User: The target is a putative PilT protein domain-containing protein from Candidatus Nitrososphaera gargensis.

Target sequence: MTGNKIVIDASVIAKWYNNEALTDKALLVLQSFINGRIHLCAPEHLLYEVGNSIWKNKALSTADCMQAMNDLMEMDIEFTRLDPAMASKAMKLARDLSISYYDALYIQLSIDRHMTLLSADVKLISKARGNSNAMHLKDCQEQ

Starting antibody Fv: VH: QVQLQESGAEVMKPGASVKISCKATGYTYRFFIIEWMKQRPGGGLEYIGEILLATDYAYYNEKFKGKATFTADTSSNTAYMQLSSLTSEDSAVYYCARRNRRDHYWGQGTTLTVSS VL: DIELTQSPATLSVTPGDSVSLSCRASQSVGRFLHWYQQKSHEPPRLLIKYASTRASGIPSRFSGSGSGTDFTLSINSVETEDFGMYFCGQTKSWPKTFGGGTKLEIK

The predicted pose of the binder on its target:
Amino acid sequence: MTGNKIVIDASVIAKWYNNEALTDKALLVLQSFINGRIHLCAPEHLLYEVGNSIWKNKALSTADCMQAMNDLMEMDIEFTRLDPAMASKAMKLARDLSISYYDALYIQLSIDRHMTLLSADVKLISKARGNSNAMHLKDCQEQ
Amino acid sequence: QVQLQESGAEVMKPGASVKISCKATGYTYRFFIIEWMKQRPGGGLEYIGEILLATDYAYYNEKFKGKATFTADTSSNTAYMQLSSLTSEDSAVYYCARRNRRDHYWGQGTTLTVSS
Amino acid sequence: DIELTQSPATLSVTPGDSVSLSCRASQSVGRFLHWYQQKSHEPPRLLIKYASTRASGIPSRFSGSGSGTDFTLSINSVETEDFGMYFCGQTKSWPKTFGGGTKLEIK
Repeated sequence: MTGNKIVIDASVIAKWYNNEALTDKALLVLQSFINGRIHLCAPEHLLYEVGNSIWKNKALSTADCMQAMNDLMEMDIEFTRLDPAMASKAMKLARDLSISYYDALYIQLSIDRHMTLLSADVKLISKARGNSNAMHLKDCQEQ
Repeated sequence: QVQLQESGAEVMKPGASVKISCKATGYTYRFFIIEWMKQRPGGGLEYIGEILLATDYAYYNEKFKGKATFTADTSSNTAYMQLSSLTSEDSAVYYCARRNRRDHYWGQGTTLTVSS
Repeated sequence: DIELTQSPATLSVTPGDSVSLSCRASQSVGRFLHWYQQKSHEPPRLLIKYASTRASGIPSRFSGSGSGTDFTLSINSVETEDFGMYFCGQTKSWPKTFGGGTKLEIK
């Protein structure tokens, strides 16, 4: 089952809750995940980033936002807790690539786990290439 | 526990259209998939397609494009399948099912009979 | 489309027997092969997901094995409640497809 595990960032998941560019591609990823064709991994801080994105969505009621967070926690996304080795490597990576520590953690997880990083953030993808496999959401294909 | 309740049996004439409903009750996530299947007499199962309920995003088996149309009412957690231009080949039991990563729950089925 | 071929078409056994049902895919589906039981006048019920994982509430006498193109459902010590139809279904490739079924019947 090599290649069926993917590191995903908040830029993709936010499109599940917000109708914006590439939402159709993000929903294909969601559909594949729900069907069990792919497994999604992320650093634990993804939850805080997506939570803030859901909170900003003015089309959602408070009850809808609360349910969305409950669902996100129950969806079987594999969240990785930061450990000392990863923390050190991610700091070096953040300084070497001139990116935030939060962004570096996505790249570092993809390196450590030998997984493709999937993101809609062009800058993150550009910085990840040369260090790990990275794919922009626009390049996802059906099935 | 999630339960799926399909609409009742239908007897239709060739050329008509029919709409079958599938209501989900119990705890449901914001995003879940309702699948539609056809079971012919003799037992063969065919996958028609699926809808991602909260988003109105539908995916069809090419064999059923133009025959089946999926819609949903997210406020009532109800999915619908419309079958158009009915022929005797459409006579079957139609199941809806909810799949997630852990479970696959099926409705009781809707028997459709198309006769002239 | 990926064709799933189930064998045998019918399997007649006495309660207490152990049996194996086969499902062969026309091309690799990895581990994305699932087994279902359908009793008369009932919808299918998931037994085994992802080739070998029992679904919730399924007795331990049911087990699945295989990957790629060749899959087996095993029933250890068949009980009277186990008689009915068994289907395999794949979710690797679009569209999802099902096998033709194996009827497990009392001898």

Advisor: All structures and binding outcomes here are computed predictions, not measurements.

User: The first variant combines H:Phe31Asp, H:Leu52Phe and L:Tyr50Ile. Numbering is sequential along each chain, with H: for heavy, L: for light and no prefix for the target. What happens?

Advisor: H:Phe31 rests against Trp16, Tyr17 and Leu30, H:Leu52 meets Leu30, and L:Tyr50 grazes Asn35 and Gly36. Predicted affinity is far lower, so the starting antibody remains the working design. No reliable pose emerges. Placing a charge against hydrophobic residues is a plausible cause, though any of the mutations could contribute.

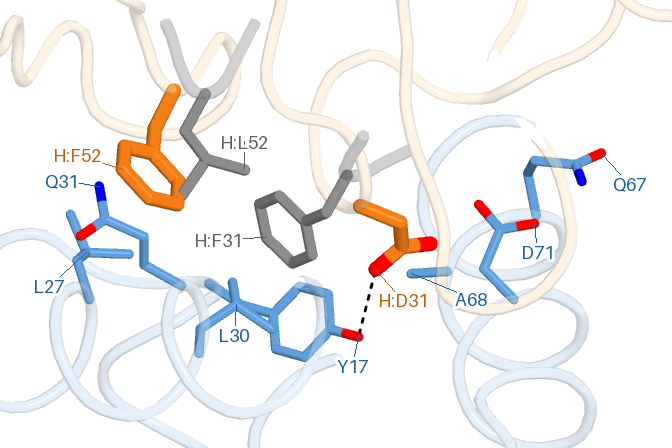
H:Phe31Asp and H:Leu52Phe, with old side chains gray, new ones orange, and target residues including Tyr17, Leu27 and Leu30 blue. Here and below, any dashes link polar atoms that lie close in one sampled model; a bond that most other predictions lack is treated as absent in the text.

User: What about L:Lys92Tyr?

Advisor: This CDR-L3 lysine only brushes Arg37. The variant is inferior by the score and is dropped. Tyrosine makes equally marginal contact, while H:Arg30 loses its packing against Tyr17. The local contacts do not explain the decline.

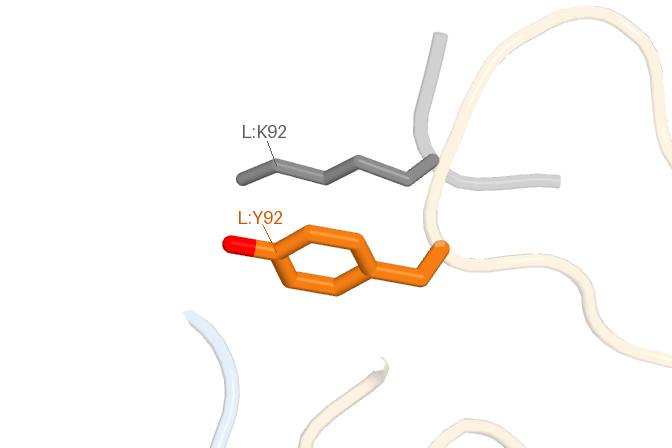
L:Lys92Tyr, with no target residue near enough to draw.

User: And H:Phe31Gly alone?

Advisor: This removes the CDR-H1 ring that lies against Trp16, Tyr17 and Leu30. The mutation is predicted to destabilize the complex greatly and is not kept. The antibody can no longer be placed with confidence, suggesting that it depends on a side chain filling this hydrophobic patch.

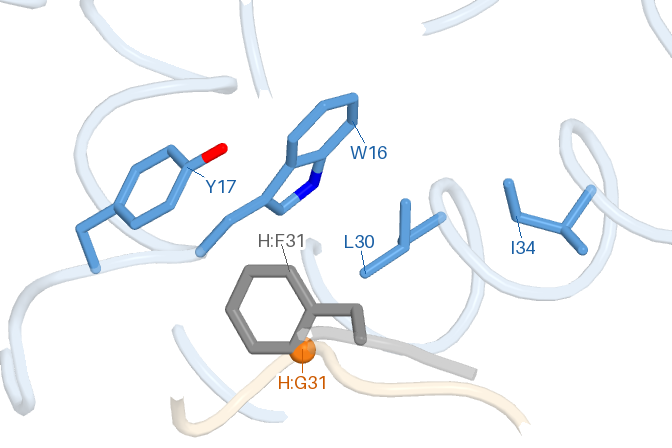
H:Phe31Gly beside target Trp16, Tyr17, Leu30 and Ile34.

User: How do H:Phe31Leu, L:Phe32Leu and L:Trp94Pro fare together?

Advisor: H:Phe31 covers that same patch, L:Phe32 touches Met1, Gly36 and Arg37, and L:Trp94 meets Gln143. Predicted affinity is higher, and this becomes the working design.

H:Leu31 retains the phenylalanine's partners, so the patch appears to need hydrophobic bulk but not a ring. L:Leu32 keeps Gly36 and Arg37, and L:Pro94 reaches Arg37 as well as Gln143. Elsewhere, H:Arg102 gains a hydrogen bond to the Glu74 backbone and H:Tyr57 picks up Leu28, while H:Tyr59 leaves Leu28 and Gln31. No single mutation can take the credit.

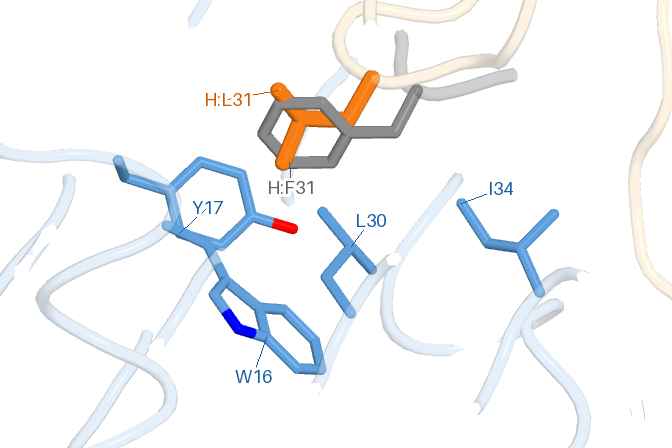
H:Phe31Leu beside target Trp16, Tyr17, Leu30 and Ile34.

User: What does H:Arg99Lys do?

Advisor: The arginine, in CDR-H3, skims Ile34 and Asn35. Its replacement is predicted to destabilize the complex, so arginine stays. Lysine preserves the charge and adds a hydrogen bond to Asn35, leaving the decline unexplained by contacts. An extra hydrogen bond need not mean a better design.

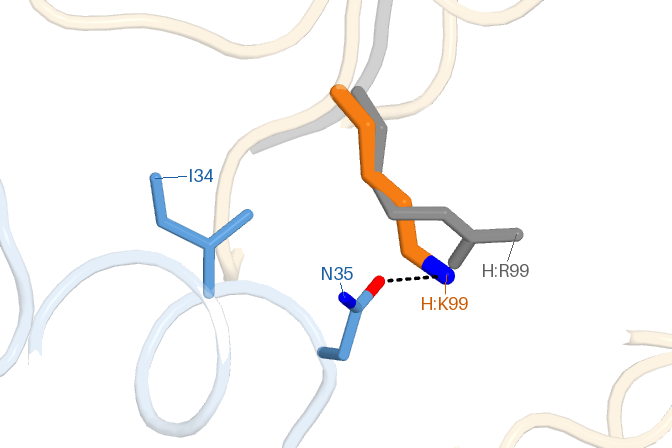
H:Arg99Lys near target Ile34 and Asn35.

User: What comes of H:Tyr29His, H:Leu52Met and L:Leu32Gln?

Advisor: In the working design, H:Tyr29 contacts Asp71, H:Leu52 sits against Leu27 and Leu30, and L:Leu32 against Gly36 and Arg37. By the score, this variant is far inferior, and it is discarded.

Histidine moves to Tyr17, methionine trades Leu30 for Gln31, and glutamine bonds to the Gly36 backbone but leaves Arg37. Hydrogen bonds from H:Glu50 to Gln31 and L:Thr91 to Arg37 disappear. Together, these losses probably outweigh the new contacts.

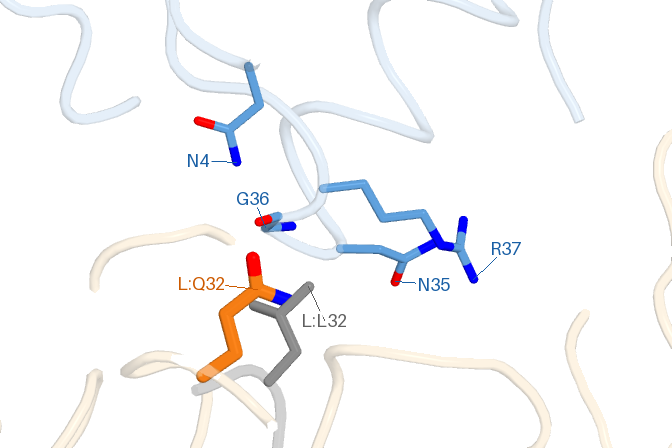
L:Leu32Gln near target Asn35, Gly36 and Arg37.

User: How about H:Tyr57Gly, H:Asn100Gln and H:Arg102Lys?

Advisor: H:Tyr57 covers Leu27 and Leu28, and H:Asn100 hardly reaches Ile34. H:Arg102 lies along Glu74 and Asp76, hydrogen bonding to the Glu74 backbone. Predicted affinity is lower, so the working design stands.

Glycine has no stable contact, glutamine remains peripheral, and lysine holds only Asp76. Although H:Arg99 settles against Ile34, uncovering the leucines and losing Glu74 may each cost more.

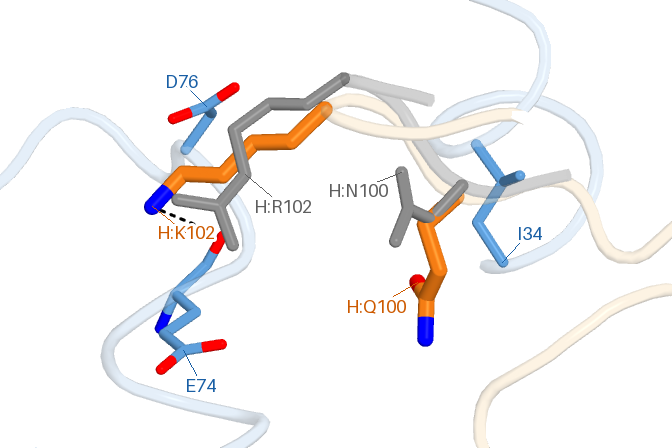
H:Arg102Lys and H:Asn100Gln with target Ile34, Glu74 and Asp76.

User: What if H:Arg99Asn is paired with H:Arg101Asn?

Advisor: H:Arg99 has only glancing contact with Ile34 and Asn35. H:Arg101 presses against Phe33 and Ile34 and hydrogen bonds to His39 and the backbones of Phe33 and Ile38. The pair is inferior by the score and is set aside.

H:Asn99 contacts Ile34 and bonds to Asn35. H:Asn101 keeps Phe33 and Ile34 but loses Ile38 and His39, and H:Arg102 leaves Asp76. Asparagine is probably too short to span the arginine's network.

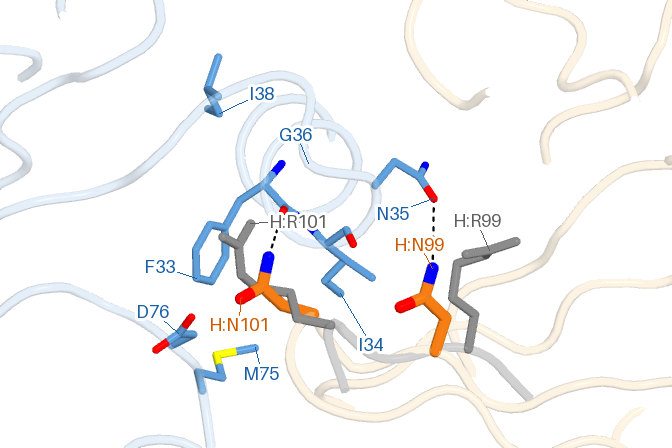
H:Arg101Asn and H:Arg99Asn with target Phe33, Ile34, Asn35 and Ile38.

User: And H:Tyr29Ile with H:Arg101Asn and H:Arg102Lys?

Advisor: H:Tyr29 touches Asp71, H:Arg101 holds the network just described, and H:Arg102 engages Glu74 and Asp76. This combination is predicted to destabilize the complex severely, and none of it carries forward.

Isoleucine finds no lasting partner. Asparagine keeps the Phe33 backbone bond and meets Asp76, which lysine scarcely reaches. H:Glu50 also loses its bond to Asn35. Replacing both arginines likely loosens CDR-H3's hold, though the isoleucine's share is unknown.

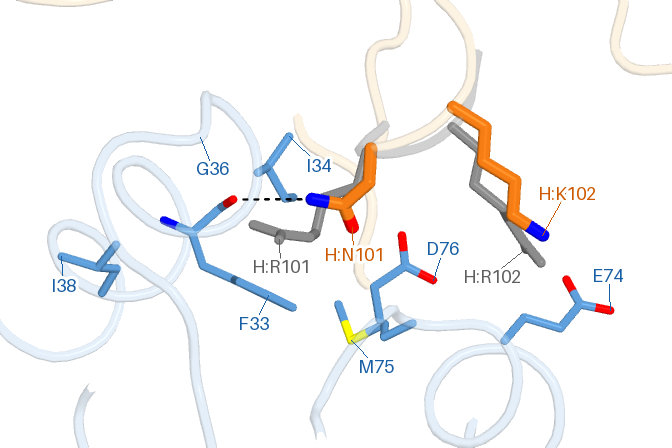
H:Arg101Asn and H:Arg102Lys with target Phe33, Ile38, Glu74 and Asp76.

User: What happens with H:Glu35Phe, L:Gly30Pro and L:Leu32Lys?

Advisor: Neither H:Glu35 nor L:Gly30 consistently touches the target, while L:Leu32 rests on Gly36 and Arg37. Predicted affinity is much lower, leaving the working design unchanged.

The antibody shifts position. Phenylalanine and proline make no steady contact, and lysine only grazes Gly36. H:Arg98 gains a salt bridge to Asp71, but H:Arg101 loses Ile38 and His39. Lysine may be repelled by Arg37, or the other mutations may distort the loops.

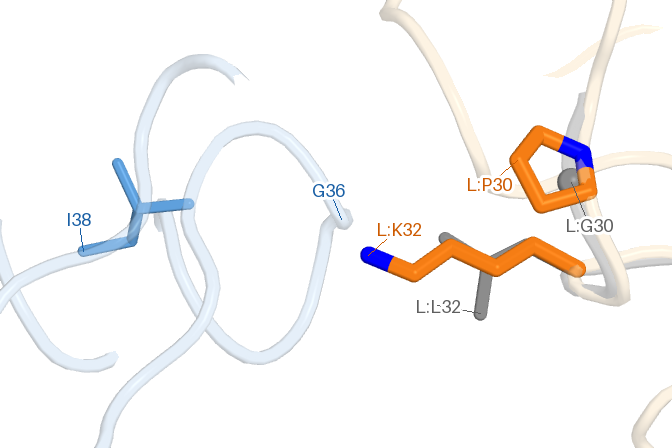
L:Leu32Lys and L:Gly30Pro near target Gly36 and Ile38, with the old binder laid onto the new pose.

User: What about H:Arg101Trp by itself?

Advisor: The arginine engages Phe33, Ile34, Ile38 and His39. Tryptophan is inferior by the score and is not adopted. It lies against Asp71 and Met75 instead, with none of the original hydrogen bonds, and H:Arg102 loses its packing against Glu74 and Asp76. Bulk apparently cannot replace arginine's flexible reach and hydrogen bond donors.

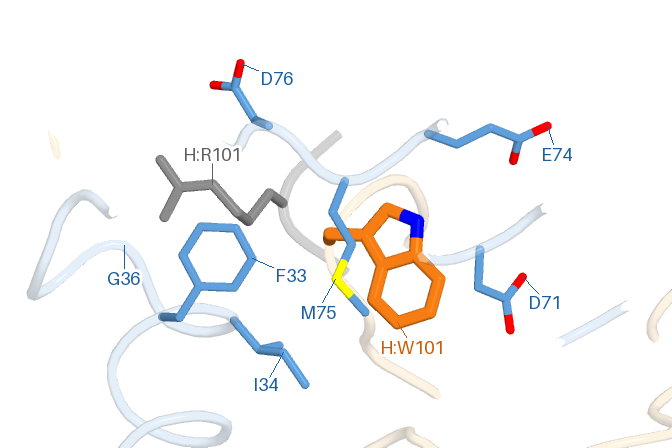
H:Arg101Trp with target Phe33, Ile34, Asp71 and Met75.

User: How does H:Thr55His fare?

Advisor: This CDR-H2 threonine sits against Leu27. The mutation is predicted to stabilize the complex and joins the working design. Histidine keeps Leu27 and adds a hydrogen bond to the Trp16 backbone. Its longer reach probably explains the gain, despite some packing lost at H:Ile33, H:Tyr57 and H:Arg102.

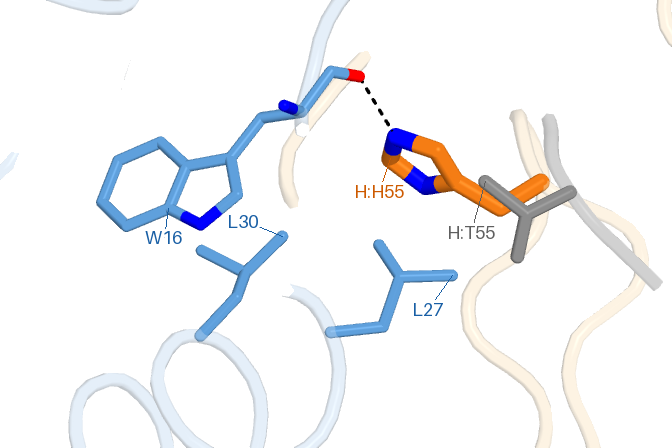
H:Thr55His beside target Trp16, Leu27 and Leu30.

User: What follows from H:Ile33Arg and L:Thr91Ala?

Advisor: H:Ile33 leans on Ile34, and L:Thr91 bonds through its own backbone to Arg37. Predicted affinity is far lower, so both stay as they were. There is no dependable pose to inspect. Alanine could in principle keep a backbone bond, which makes a long, charged arginine against Ile34 the likelier cause, though neither mutation is tested alone.

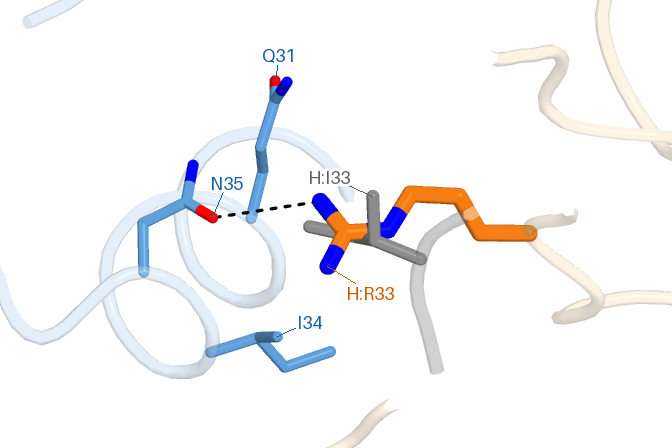
H:Ile33Arg near target Gln31, Ile34 and Asn35.

User: And H:Arg30Thr with H:Tyr57Phe?

Advisor: H:Arg30 now forms a salt bridge with Asp64 and bonds through its backbone to Asp71, while H:Tyr57 touches Leu27. The variant is superior by the score and becomes the working design.

Threonine rests against Asp71, and H:Leu31 takes over the backbone bond. Phenylalanine covers Leu27 and Leu28, while H:Ile33 regains Gln31 and H:Arg102 packs against Glu74 again. A less polar ring may suit the leucines, and the salt bridge seems dispensable, but the mutations' effects cannot be separated.

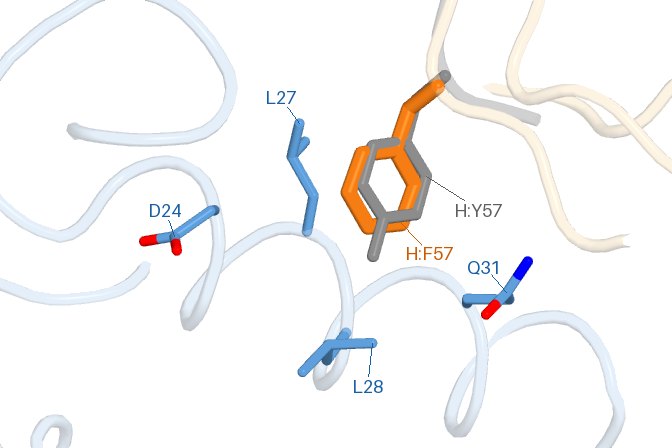
H:Tyr57Phe beside target Asp24, Leu27, Leu28 and Gln31.

User: Which design is best overall?

Advisor: The current working design, whose predicted affinity is far higher than the starting antibody's and whose interface is confidently modelled. It carries H:Arg30Thr, H:Phe31Leu, H:Thr55His, H:Tyr57Phe, L:Phe32Leu and L:Trp94Pro.

Final sequence: VH: QVQLQESGAEVMKPGASVKISCKATGYTYTLFIIEWMKQRPGGGLEYIGEILLAHDFAYYNEKFKGKATFTADTSSNTAYMQLSSLTSEDSAVYYCARRNRRDHYWGQGTTLTVSS VL: DIELTQSPATLSVTPGDSVSLSCRASQSVGRLLHWYQQKSHEPPRLLIKYASTRASGIPSRFSGSGSGTDFTLSINSVETEDFGMYFCGQTKSPPKTFGGGTKLEIK

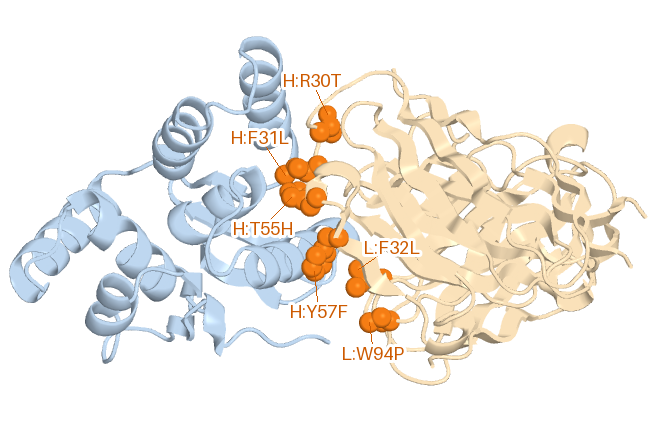
The final complex, with the target pale blue, the binder pale orange and side chains that differ from the start as orange spheres.

User: What does this target want from a binder?

Advisor: The predictions favor hydrophobic side chains along its helices: H:Leu31 against Trp16, Tyr17, Leu30 and Met75, H:Ile33 against Ile34, and H:Leu52 and H:Phe57 across Leu27, Leu28 and Leu30. Compact, nonpolar L:Leu32 and L:Pro94 suit the loop around Arg37, though that evidence comes from combined mutations.

Around this packing, they favor polar side chains that reach the target's backbone: H:His55 to Trp16, H:Arg101 to Phe33 and Ile38, and H:Arg102 to Glu74. H:Arg101 also pairs with Asp76, while H:Glu50 bonds to Gln31 and joins L:Lys96 at Asn35.

They disfavor removing the side chain of H:Leu31, and the tested replacements of H:Arg99, H:Arg101 and L:Lys92. Less certainly, they argue against replacing H:Arg102 or putting charged residues in place of H:Leu31, H:Ile33 or L:Leu32.